# Substitutions in a minibinder against a Myrtoideae TPR domain protein

The target was an At2g35280-like TPR domain-containing protein from Myrtoideae, possibly just one domain of it: MEINSFDVLPNDVVVEILAFAANNSMDDFFNAKISCKILNELAKEDYIYRHISLDKISKILWWHPQEGNAFIQRCIKCDNLEALYTQGLYEYISFVKVELGMELLERAAQIGHLGASYVFGLLLIGKGGEFKKEGVRLLRKVYASGRVVECRKKYLDVMRDMWWNNAAIFNAEPSSYDCRMQSEHCKRRGWVRDIDHYDDTECEQCICRAETEIFYKYGIRP

The starting design was a 65-residue minibinder: MRREEAEELFDYLLRRARRELRLGVAEFRRENPGATDEEVNEFVARKMPPYQRFMSRFYERYLRR

The site centred on two tryptophan-rich stretches of the target: helical W62 and W63, near K59, and a loop running from M162 through W163 and W164 to N165. Target D27 and D28 supplied an acidic patch, and target residues S94 to K97 formed another edge. The binder addressed this surface with two helices and its terminal R65.

All structures and outcomes here were predicted by a model, and none was tested experimentally. Each trial started from the running best and was compared with it.

## Trial 1: L14M, R18I, M55F

As far as predicted binding went, L14M, R18I and M55F together were beneficial, and they were carried forward. On the first helix, M14 kept leucine's contact with target W62 and exchanged target K59 for D161. I18 gave up arginine's salt bridge to target D161 and lay against target D161 and M162. On the second helix, F55 settled against target W62, which M55 had only grazed. Better nonpolar packing plausibly outweighed the lost charge pair, though no single substitution could be credited.

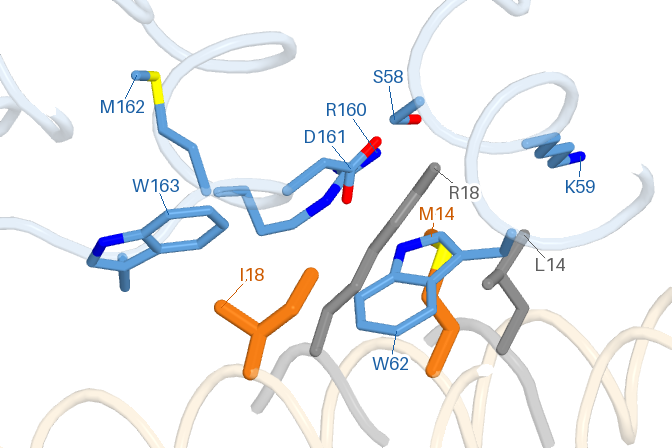
R18I and L14M near target K59, W62, D161 and M162, with old side chains gray, new ones orange and target residues blue. Here and below, any dashes link polar atoms that lie close in one sampled model; some don't hold up in repeat predictions, and the text doesn't count them.

## Trial 2: M48I, Q52V

The model said M48I with Q52V weakened the interface. Both sat on the second helix. I48 still met target W62, but V52 reached only target P65, whereas glutamine had touched both. Shorter, beta-branched side chains may have covered the tryptophan less well.

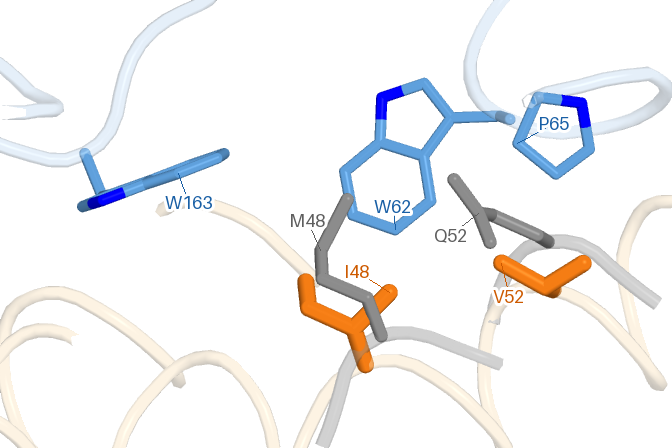
Q52V and M48I beside target W62, P65 and W163.

## Trial 3: I18Q, V44W, S56F

Carrying I18Q, V44W and S56F, the design was predicted to bind far more weakly than the running best. It could not be placed reliably, so its new contacts were unknown. Previously I18 had rested on target D161 and M162, V44 on target W163, and S56 on target P65. Two large rings in place of small side chains may have crowded the interface.

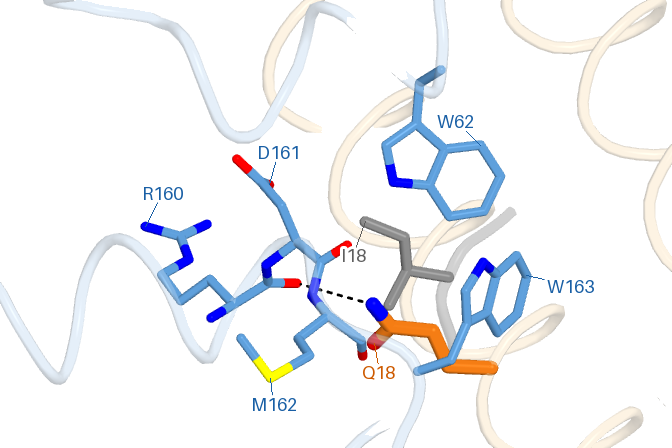
I18Q among target W62, D161, M162 and W163.

## Trial 4: D11P, R29L

What D11P and R29L did to modelled binding was weaken it greatly, leaving no trustworthy complex. These first-helix positions had provided a salt bridge from D11 to target K59 and hydrogen bonds from R29 to target N165. Neither new side chain could make such bonds, and proline, lacking a backbone NH, may also have distorted the helix.

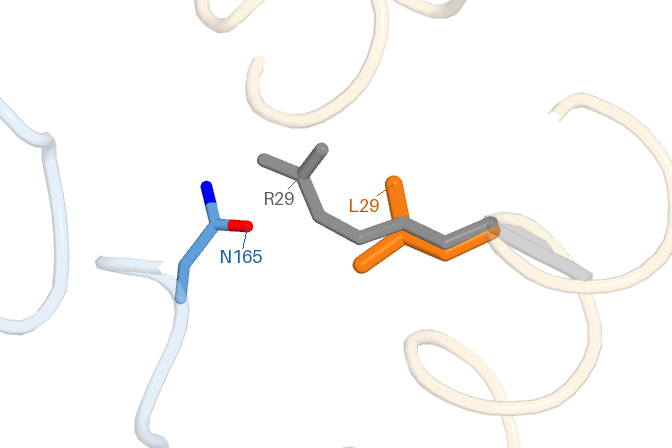
R29L near target N165, with the variant laid onto the earlier design's pose.

## Trial 5: D37N, Y51M

Following D37N and Y51M, the target was expected to be bound better, and both joined the running best. On the second helix, N37 stayed against target V96 and added a backbone hydrogen bond to target N165, while M51 took over tyrosine's contact with target W62. Nearby, binder N41 gained hydrogen bonds to target W163 and the backbone of target S94. The pair may have let this polar cluster seat more closely.

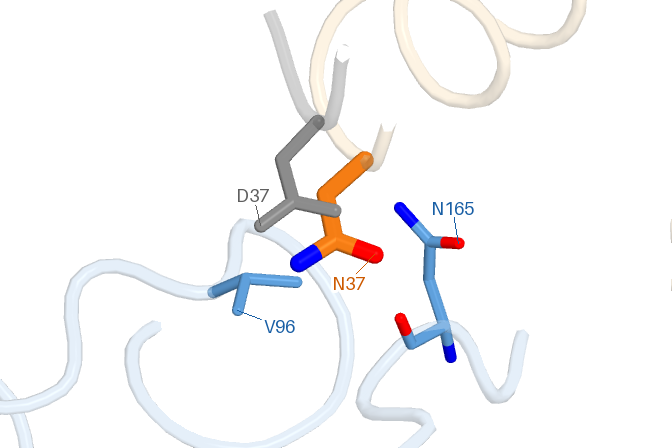
D37N beside target V96 and N165.

## Trial 6: R15D, R22W, R65N

For predicted binding, R15D, R22W and R65N were highly detrimental. D15 removed a positive charge near target K56 but found no lasting partner. On the first helix, R22 had hydrogen-bonded to the backbone of target R160 and M162, whereas W22 only leaned on target W164 and P222. N65 lost the terminal salt bridge to target D28. The bonds newly gained by binder N37 and N41 also vanished, suggesting a disturbance beyond the substituted sites.

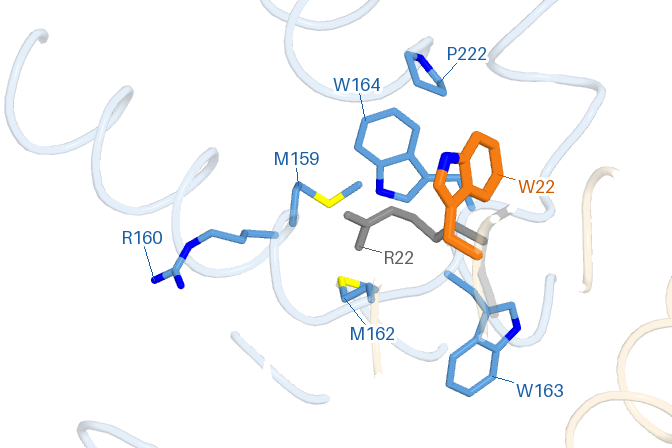
R22W with target R160, M162, W164 and P222.

## Trial 7: N41Y, Y59S, L63N

According to the model, N41Y, Y59S and L63N severely weakened the interface, and no dependable arrangement emerged. Along the second helix, N41 had hydrogen-bonded to target S94, F95, W163 and N165. Y59 had bonded to target D27 and, like L63, covered target W63. Tyrosine probably fitted poorly into asparagine's network, while the other two substitutions removed nonpolar surface.

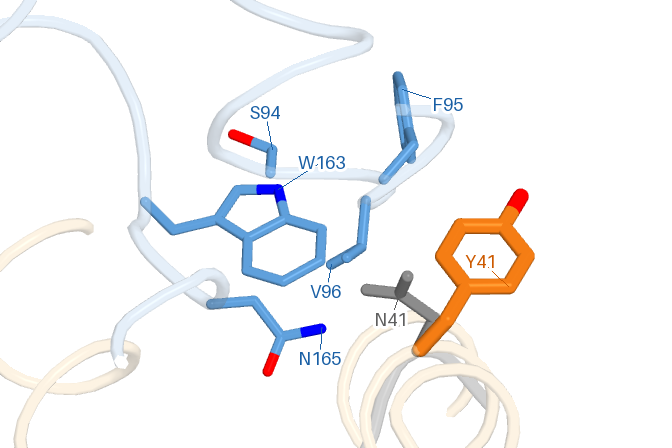
N41Y among target S94, F95, W163 and N165.

## Trial 8: V25F, R65N

With V25F and R65N, the design was computed to be a much weaker binder. On the first helix, F25 made fuller contact with target W163 than valine had. However, N65 lost the salt bridge to target D28, and binder N37 and N41 again shed hydrogen bonds. The added ring may have displaced the neighbouring polar cluster.

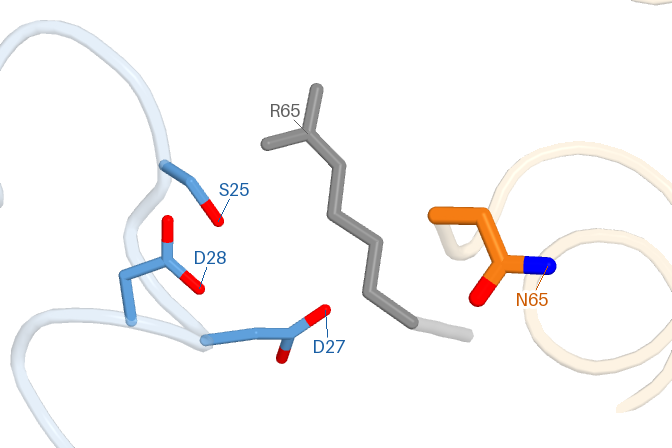
R65N near target S25, D27 and D28.

## Trial 9: D11Y, R22F, V40Q

The predicted effect of D11Y, R22F and V40Q was to weaken binding sharply. With no credible complex, only the old contacts offered clues. The substitutions removed the charge paired with target K59, the arginine bonded to the target backbone at R160 and M162, and a compact second-helix contact with target N165. Any of these could have mattered.

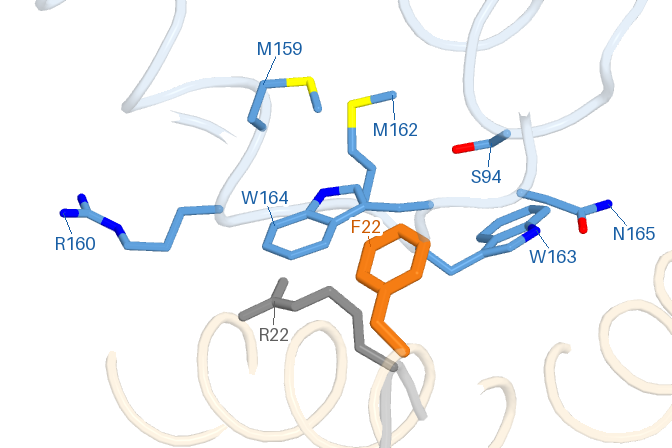
R22F near target R160, M162, W163 and W164, with the variant laid onto the earlier design's pose.

## Trial 10: F10L, N37Y, V44K

After F10L, N37Y and V44K, the target was expected to be bound far worse, and the binder's placement became uncertain. F10 had met target W63, N37 target V96 and N165, and V44 target W163. Burying a lysine charge or crowding the polar cluster with tyrosine could have been costly, as could losing the ring at position 10.

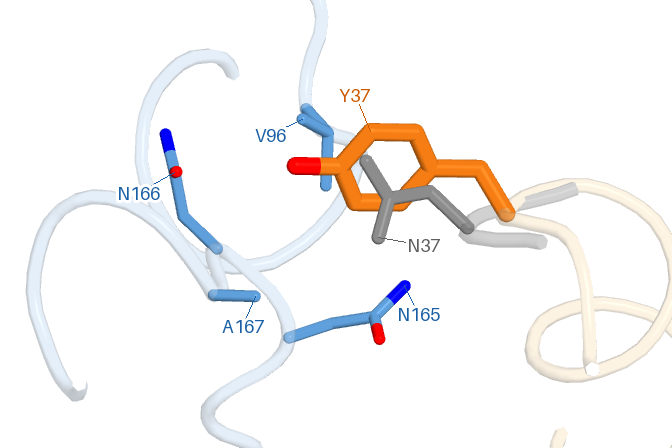
N37Y near target V96 and N165, with the variant laid onto the earlier design's pose.

## Trial 11: R22H, N37D

In terms of modelled binding, R22H with N37D was detrimental. H22 remained against target W163 and W164 but lacked arginine's bonds to the target backbone. With aspartate restored at 37, the backbone bond to target N165 disappeared, as did binder N41's bonds to target S94 and W163. This mirrored trial 5 and hinted at a preference for neutral asparagine, without isolating it.

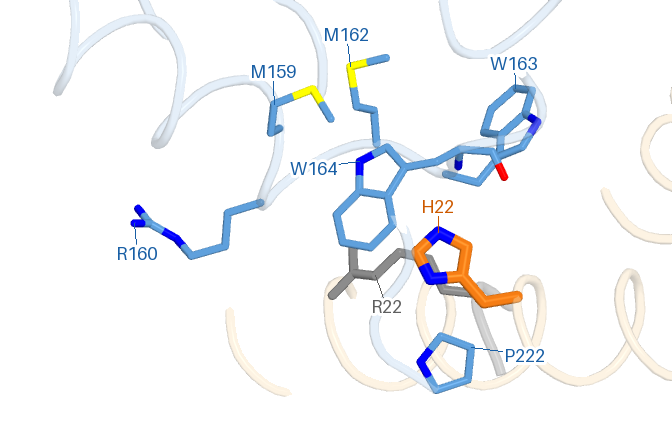
R22H beside target R160, M162, W163 and W164.

## Trial 12: E38D, F43H, F55L

The model said E38D, F43H and F55L strengthened the interface, and all three second-helix substitutions were kept. D38 formed a salt bridge with target K97, where the longer glutamate had held no stable contact. L55 stayed on target W62, and position 43 had no persistent target partner before or after. Binder A17 and L21 also came against target W62, and M14 against target K59. The new charge pair and snugger packing were both plausible contributors.

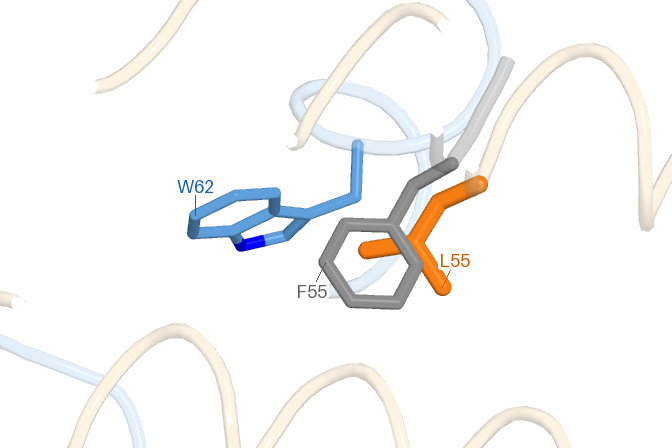
F55L against target W62.

## Trial 13: R22Y, R29Q

Carrying R22Y and R29Q, the design was predicted to be a far weaker binder. Y22 lay against target W164 and P222, abandoning arginine's bonds to the backbone of target M159, R160 and M162. The shorter Q29 only brushed target N165, to which R29 had hydrogen-bonded. Binder N37 and N41 lost bonds too, so the hold on this target loop apparently loosened on both helices.

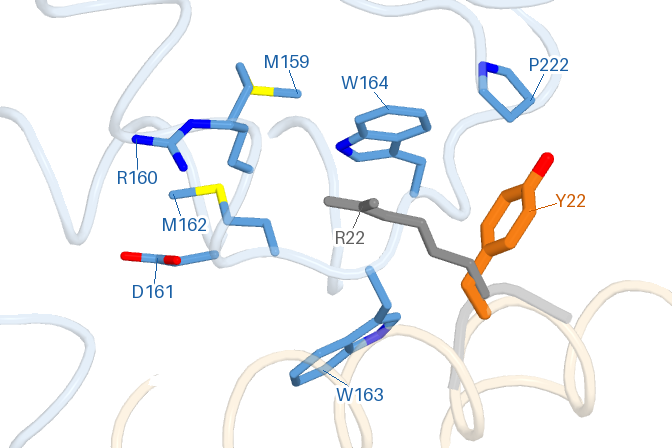
R22Y with target M159, R160, M162, W164 and P222.

## Trial 14: M14E, L63V

What M14E and L63V did to computed binding was weaken it substantially. E14 touched target K59 without forming a salt bridge and lost methionine's contact with target W62, as did binder A17. L63 had only skimmed target D27, and V63 made no lasting contact. Putting a carboxylate where methionine had covered the tryptophan seemed the likelier problem.

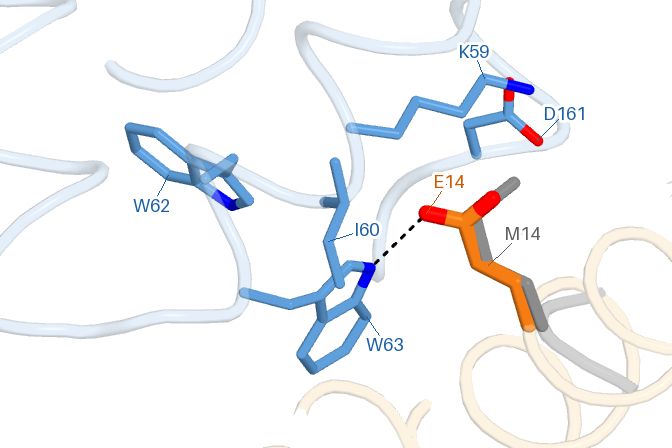
M14E near target K59, W62 and D161.

## Trial 15: F10Y, Y59F

Following F10Y and Y59F, the target was expected to be bound worse than by the running best. One ring gained a hydroxyl and the other lost one. Y10 hydrogen-bonded to target W63 but left target K59 and W62, while F59 lost the hydrogen bond to target D27 and contact with target H64. The new bond apparently did not repay those losses.

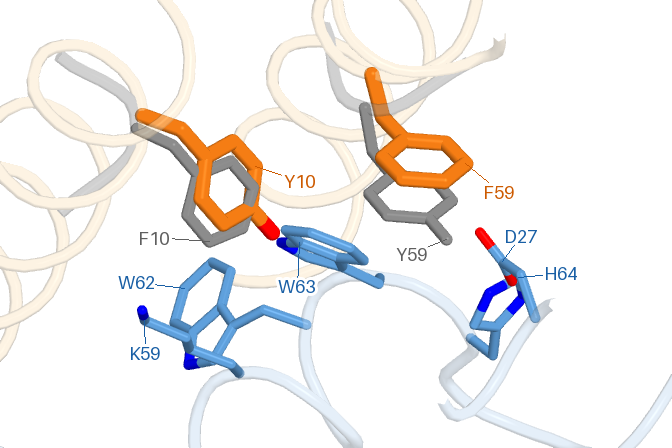
Y59F and F10Y among target D27, K59, W62, W63 and H64.

## Trial 16: V25E, V44I, R65M

As far as predicted affinity went, V25E, V44I and R65M were strongly detrimental. E25 pressed on target N165, and I44 kept valine's contact with target W163. M65 lost arginine's contacts with target S25, D27 and D28. Binder N37 and N41 again lost hydrogen bonds, perhaps because larger neighbours shifted the target loop.

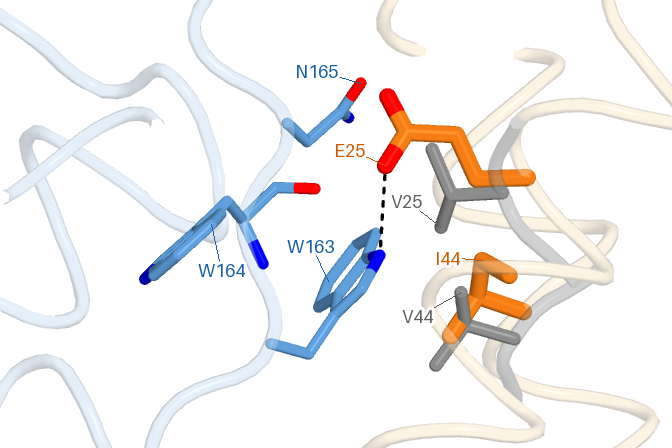
V25E and V44I beside target W163, W164 and N165.

## Trial 17: R22D, R65H

In the model, R22D with R65H left the interface about as strong as before, and the running best was retained. D22 lost arginine's three backbone partners but touched target W163 and hydrogen-bonded to the backbone of target W164. H65 lost the salt bridge to target D28, while binder R64 moved against target D27. These replacement contacts may have compensated, and neither R22 nor R65 appeared indispensable.

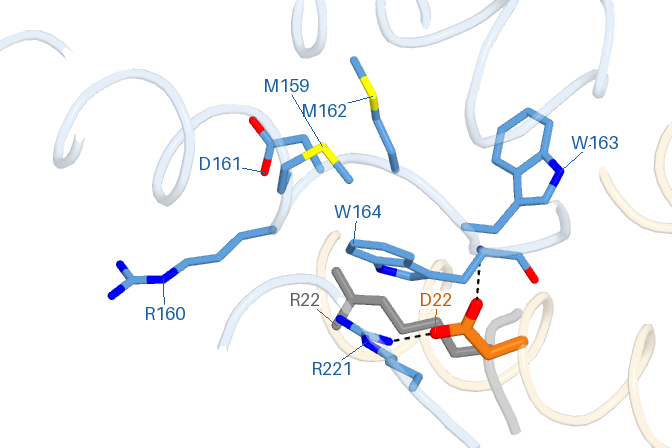
R22D near target M159, R160, M162, W163 and W164.

## Trial 18: F28Y, P49A

With F28Y and P49A, the design was predicted to bind more strongly, and both were kept. Neither position held a steady target contact before or after, so the contacts did not explain the gain. Replacing proline with alanine may have steadied the second helix, but its effect was not separated from that of Y28 on the first.

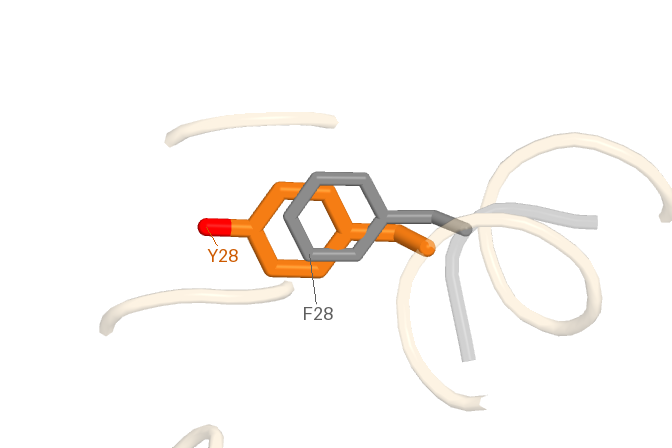
F28Y, with no target residue close enough to be drawn.

## The overall best design

The design from trial 18 was the best overall: MRREEAEELFDYLMRRAIRELRLGVAEYRRENPGATNDEVNEHVARKMAPMQRFLSRFYERYLRR

It carried L14M, R18I, F28Y, D37N, E38D, F43H, P49A, Y51M and M55L. It was predicted to bind far better than the starting design, with a confidently modelled interface.

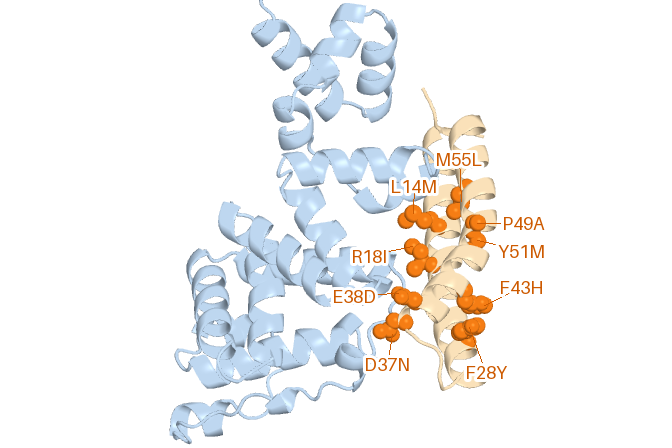
The whole final complex, with the target pale blue, the binder pale orange and side chains that differ from the start as orange spheres.

## What this target wanted from a binder

The predictions favored mostly aliphatic cover for the target's tryptophans: binder M14, A17, L21, M48, M51 and L55 around target W62, L21 and V44 on target W163, and I18 beside target M162. Binder Q52 also reached target W62, while aromatic F10 and Y59 covered target W63.

Around that core, they favored asparagines at binder positions 37 and 41, R29 bonded to target N165, and the Y59 hydroxyl bonded to target D27. Binder D11, D38 and R65 paired with target K59, K97 and D28, respectively. Position 22 did best with a side chain that hydrogen-bonded to the target backbone, as both arginine and aspartate did.

Because substitutions came in groups, the warnings were tentative. The predictions disfavored variants with rings at binder position 22, larger residues at 25, 41 or 44, tyrosine at 37, a negative charge at 14, or loss of the aspartate at 11.